# A nanobody against a DUF2635 domain protein

A glutamate sits in a loop of the target, ringed by hydrogen bonds from the nanobody. The target is a DUF2635 domain-containing protein from Desulfovibrionales, possibly just one domain of it. All structures and binding outcomes here come from computation, and none has been measured.

Target: MAQNTLYLKPAKGRVVRDPRDGKALPEHGKPVLATSYWTRRLRDGDVEKTTAQAVKKAEDALAKIAKEE

Starting nanobody: QVKLEESGGGLVQAGGSLRLSCAASERPGDNDQMAWFRQAPGAEREFVAVISWSTGSTYYADSVKGRFTISRDNAKVTVYLQMNNLKREDTAVYFCAVLRLASYGDFSGARVYWGQGTQVTVSS

Numbering is sequential along each chain, not by an antibody scheme. The glutamate is target Glu27, initially bonded to binder Gln33, Ser52, Thr55 and Tyr104. Nearby, a target helix presents Leu62, Ile65 and Ala66 to the binder's framework and CDR3. Each trial mutates the working design, the best so far.

## Trial 1

Q: Binder Phe107, in CDR3, rests against target His28, Ala58 and Leu62. What does Phe107 to Met do?

A: It is predicted to be harmless, and the working design stays as it is. Methionine retains only Leu62, and binder Thr55 loses its hydrogen bond to target Glu27. A flexible hydrophobic chain apparently suffices here.

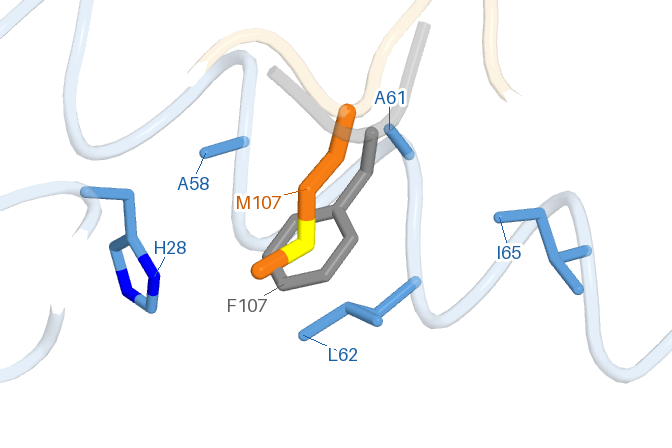
Phe107 to Met near target His28, Ala58 and Leu62, with the old side chain gray, the new one orange and target residues blue. Here and below, any dashes link polar atoms that lie close in one sampled model; some don't hold up in repeat predictions, and the text doesn't count them.

## Trial 2

Q: Binder Tyr59, in CDR2, lies against target Pro26, His28, Glu59 and Leu62 and hydrogen-bonds to that glutamate. How does Tyr59 to Leu fare?

A: Predicted affinity is much lower, so tyrosine stays. The model cannot place the variant reliably. Leucine probably covers this broad patch less well than a flat ring.

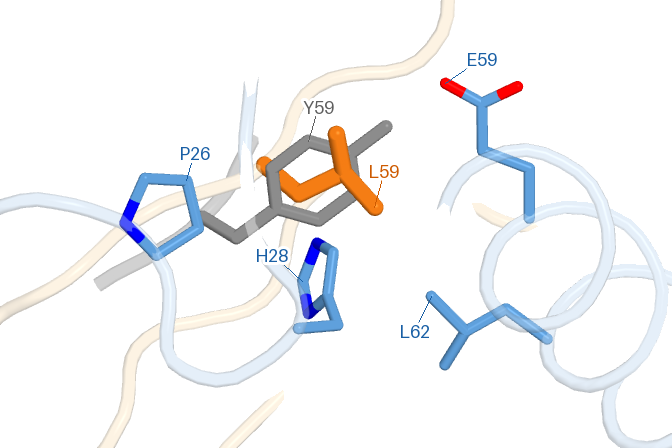
Tyr59 to Leu beside target Pro26, His28, Glu59 and Leu62.

## Trial 3

Q: Binder Gly105, in CDR3, only grazes target Glu27 and His28. What follows from Gly105 to Lys?

A: The modelled interface deteriorates sharply, and the mutation is dropped. Lysine reaches Glu27 and hydrogen-bonds to the backbone of target Pro10, but its positive charge comes close to target Lys9. Repulsion may contribute, as may the loss of glycine's small size and backbone freedom.

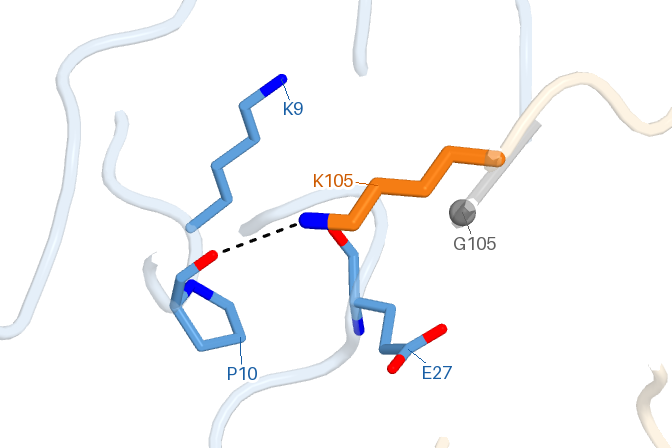
Gly105 to Lys with target Lys9, Pro10 and Glu27.

## Trial 4

Q: Binder Thr58, in CDR2, brushes target Pro26, while Tyr59 and Phe107 both contact target His28 and Leu62. What about Thr58 to Asn, Tyr59 to Leu and Phe107 to Leu together?

A: The variant is a poorer predicted binder and is set aside. Asn58 remains peripheral, Leu59 keeps only target Pro26 and His28, and Leu107 keeps Ala58 and Leu62. Losing both rings plausibly thins the packing, though the contacts do not explain why the setback is smaller than with Leu59 alone.

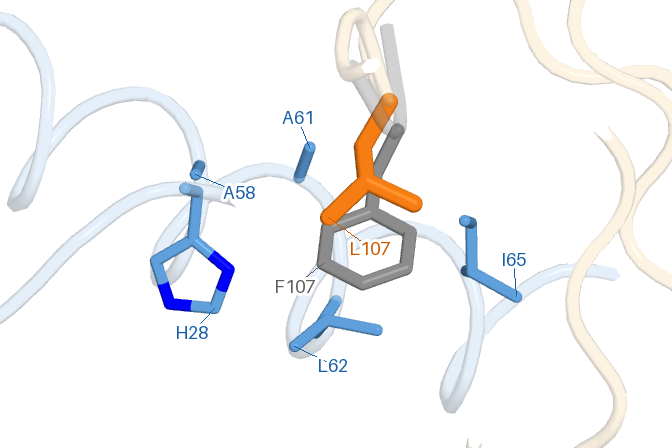
Phe107 to Leu near target His28, Ala58 and Leu62.

## Trial 5

Q: Binder Gln33 (CDR1) and Thr55 (CDR2) hydrogen-bond to target Glu27, and Thr55 also meets Gly13. What comes of Gln33 to Gly and Thr55 to Leu, with Phe107 to Ile at the helix?

A: The set is computed to be strongly unfavorable and is discarded. No dependable binding mode emerges. Depriving a carboxylate of polar partners is a likely cost, but no mutation can be blamed individually.

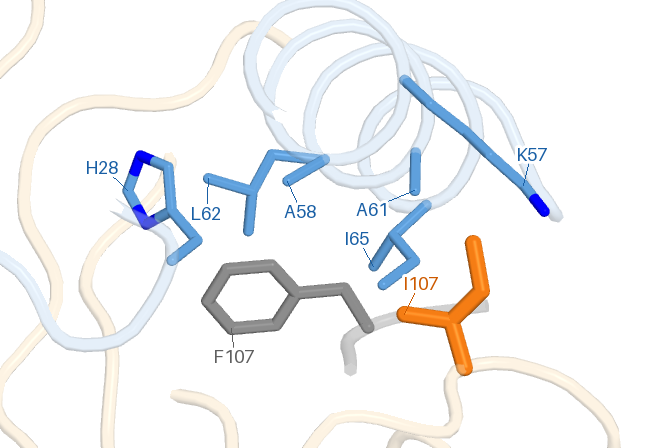
Phe107 to Ile, overlaid on the earlier design's pose, near target His28, Ala58 and Leu62.

## Trial 6

Q: Binder Ser57, in CDR2, makes glancing contact with target Ala24, Leu25 and Glu27. What is the effect of Ser57 to Gly?

A: Predicted affinity is about the same, and serine remains. Glycine skims target Ala24, Leu25 and Pro26, suggesting that the serine hydroxyl contributes little at this stage.

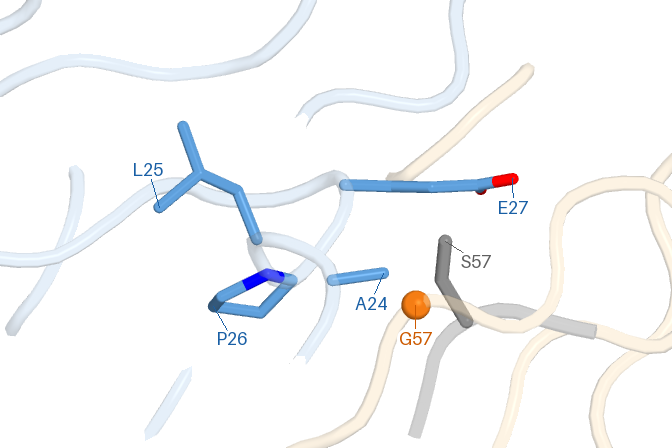
Ser57 to Gly along target Ala24, Leu25, Pro26 and Glu27.

## Trial 7

Q: With that same serine near target Glu27, how does Ser57 to Arg compare?

A: It is predicted to be very harmful and is not kept. The binder's placement becomes uncertain. Although arginine could complement the glutamate's charge, it may be too long for this space between target loops.

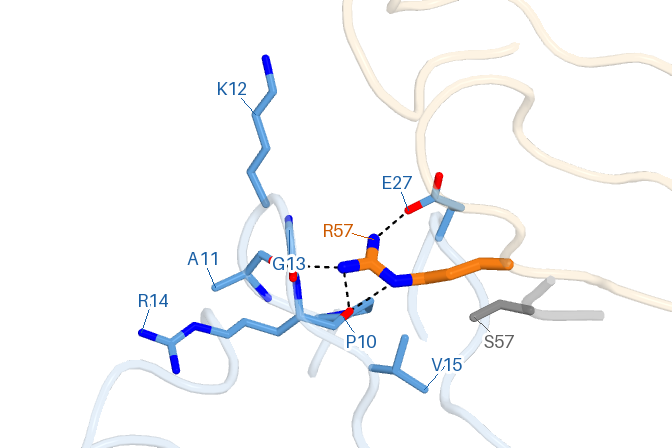
Ser57 to Arg near target Lys12, Gly13, Arg14, Val15 and Glu27.

## Trial 8

Q: Binder Tyr104, in CDR3, leans on target Lys12 and Glu27, hydrogen-bonding to Glu27 and the Gly13 backbone. What happens with Tyr104 to Pro?

A: The modelled interface improves, and Pro104 joins the working design. Proline keeps only the Lys12 contact, so contacts do not explain the gain. Its constrained backbone may help hold CDR3 in a suitable shape.

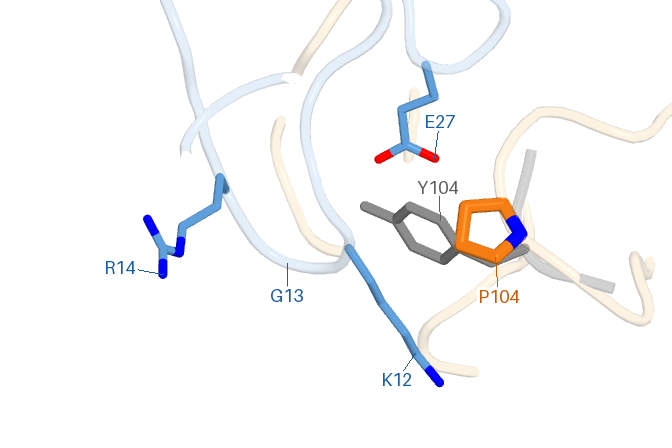
Tyr104 to Pro beside target Lys12, Gly13 and Glu27.

## Trial 9

Q: In binder CDR3, Gly105 lies just by target Glu27, His28 and Ala58, Phe107 sits on the helix, and Val112 touches target Ile65. How do Gly105 to Asn, Phe107 to Thr and Val112 to Arg fare together?

A: Predicted affinity is far lower, and none is retained. The model finds no convincing arrangement. Polar side chains may suit the hydrophobic helix face poorly, and replacing glycine could strain the loop.

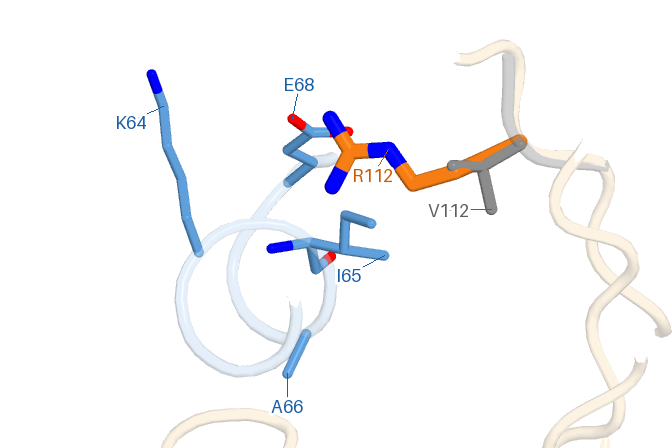
Val112 to Arg, overlaid on the earlier design's pose, near target Lys64, Ile65 and Glu68.

## Trial 10

Q: Binder Phe107 still contacts target His28, Ala58 and Leu62. What does Phe107 to Tyr change?

A: The mutation is computed to be neutral, so phenylalanine stays. Tyrosine has the same neighbors, while binder Thr55 loses a contact with target Val15. The hydroxyl seems to be accommodated without adding anything.

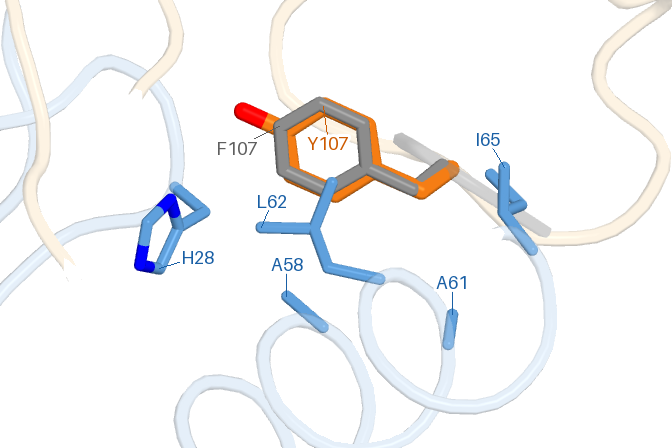
Phe107 to Tyr near target His28, Ala58 and Leu62.

## Trial 11

Q: Binder Pro104 meets target Lys12, Gly105 sits near Glu27, and Val112 meets Ile65. What results from Pro104 to Arg, Gly105 to Tyr and Val112 to Trp?

A: This is a much poorer predicted binder, and the working design stands. Its position on the target is unresolved. The added bulk may crowd CDR3, and arginine could repel Lys12, but these effects cannot be separated.

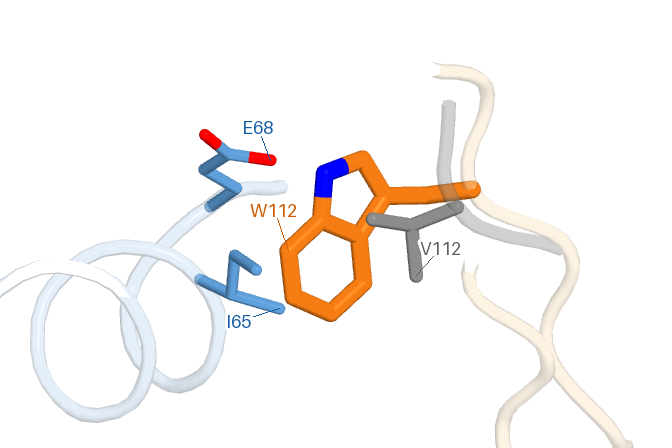
Val112 to Trp, overlaid on the earlier design's pose, near target Ile65 and Glu68.

## Trial 12

Q: Binder Ser108, in CDR3, scarcely reaches target Lys57 and Ala61 on the helix. What does Ser108 to Val do?

A: It is predicted to be helpful and is carried forward. Valine settles against Lys57. Lysine has a long hydrocarbon stem beneath its charge, which probably offers valine a nonpolar surface.

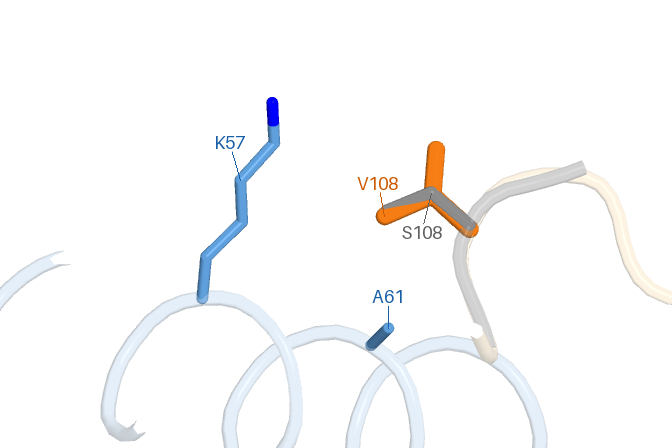
Ser108 to Val beside target Lys57 and Ala61.

## Trial 13

Q: Binder Ser57 now hydrogen-bonds to the backbone of target Leu25, Tyr59 bonds to target Glu59, and Ser103 in CDR3 has no lasting target contact. What about Ser57 to Asn, Tyr59 to Phe and Ser103 to Asn?

A: Predicted affinity is much higher, and all three enter the working design. Asn57 lies against target Glu27 and hydrogen-bonds to it and to the Arg14 backbone. Phe59 keeps the ring's packing without the hydroxyl bond, Asn103 finds no steady partner, and binder Pro104 rests on both Lys12 and Glu27. An amide bridging the target loops is a plausible explanation, although no mutation was tested alone.

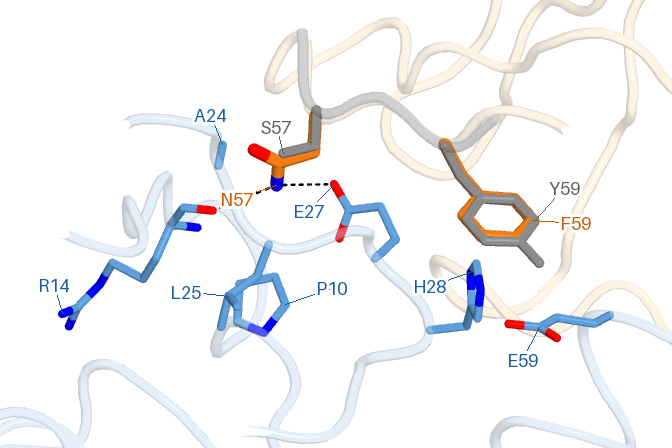
Tyr59 to Phe and Ser57 to Asn with target Arg14, Leu25, Glu27, His28 and Glu59.

## Trial 14

Q: In binder CDR3, Leu99 lightly touches target Leu62 and Ile65, Pro104 contacts Lys12 and Glu27, and Gly105 grazes Glu27 and His28. How do Leu99 to Phe, Pro104 to Leu and Gly105 to Tyr perform?

A: The modelled interface deteriorates badly, so the set is dropped. Phe99 engages Leu62 and Ile65, Leu104 keeps only Glu27, and Tyr105 reaches target Lys9 and His28. Added contact does not guarantee a better fit. The recurring loss of Gly105 is a suspect, though it is not isolated here.

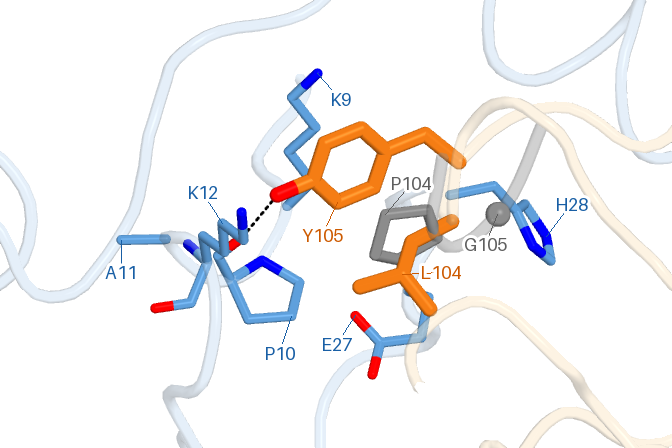
Gly105 to Tyr and Pro104 to Leu near target Lys9, Lys12, Glu27 and His28.

## Trial 15

Q: Binder Pro104 spans target Lys12 and Glu27. What follows from Pro104 to Val?

A: It is predicted to be harmless, with no clear gain, and proline stays. Valine touches only Glu27. Since it matches proline, a compact side chain may matter more than the ring itself.

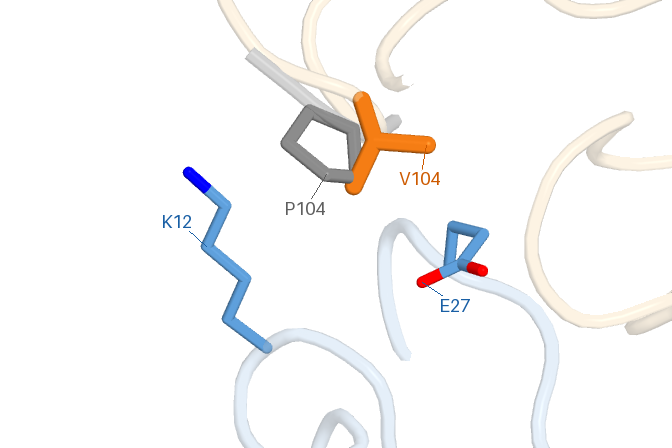
Pro104 to Val beside target Lys12 and Glu27.

## Trial 16

Q: Binder Thr58 skims target Pro26, Pro104 meets Lys12 and Glu27, and Phe107 covers His28, Ala58 and Leu62. What comes of Thr58 to Ser, Pro104 to His and Phe107 to Thr?

A: The combination is computed to be highly unfavorable and is discarded. No trustworthy complex is obtained. Threonine may leave the hydrophobic patch underfilled and histidine may crowd the loop, but the cause is uncertain.

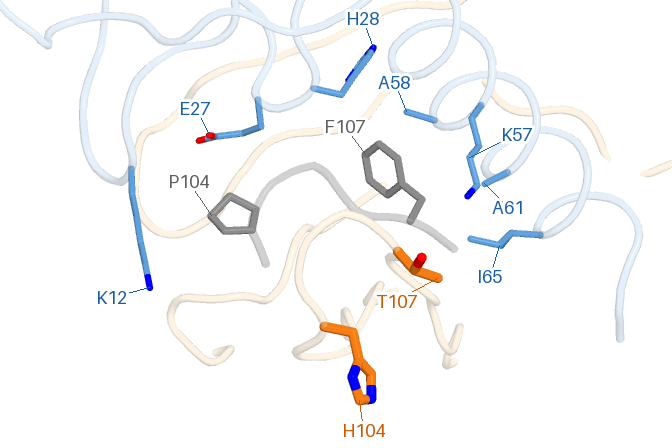
Phe107 to Thr and Pro104 to His, overlaid on the earlier design's pose, near target Lys12, Glu27, His28 and Ala58.

## The resulting design

The best design comes from trial 13 and carries Asn57, Phe59, Asn103, Pro104 and Val108. It is a far better predicted binder than the start, with a confidently modelled interface.

Final nanobody: QVKLEESGGGLVQAGGSLRLSCAASERPGDNDQMAWFRQAPGAEREFVAVISWSTGNTFYADSVKGRFTISRDNAKVTVYLQMNNLKREDTAVYFCAVLRLANPGDFVGARVYWGQGTQVTVSS

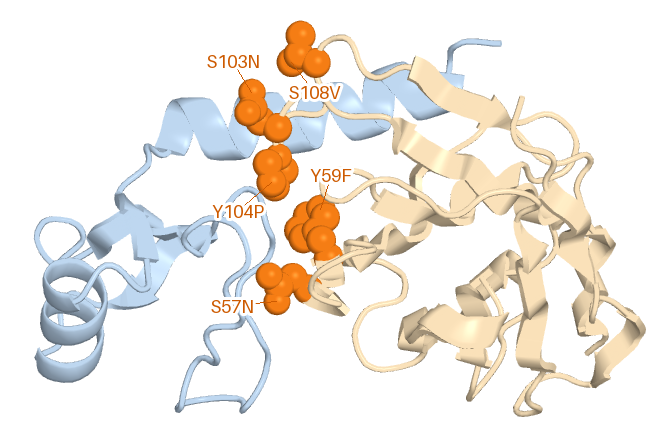
The whole final complex, with the target pale blue, the binder pale orange and side chains that differ from the start as orange spheres.

## What this target wants

The predictions favor small polar partners around target Glu27, supplied by binder Ser52, Thr55 and Asn57. They favor an aromatic ring at binder position 59, with the hydroxyl apparently optional, and a sizable, mostly nonpolar residue at 107, where Phe, Tyr and Met perform alike. Compact Pro or Val suits 104, glycine suits 105, and valine at 108 extends the contact to target Lys57.

Along the helix, binder Phe37, Phe47, Val112 and Trp114 cover target Leu62, Ile65 and Ala66. Binder Glu44 forms a salt bridge with target Lys67, and Arg45 bonds to the nearby target backbone. Of these, only Val112 was varied, and never alone.

The predictions argue against Arg at 57, Leu at 59 and Lys at 105. On weaker evidence from combined mutations, they also discourage other replacements of Gly105, Thr at 107, bulky residues at 104 or 112, and stripping polar partners from target Glu27.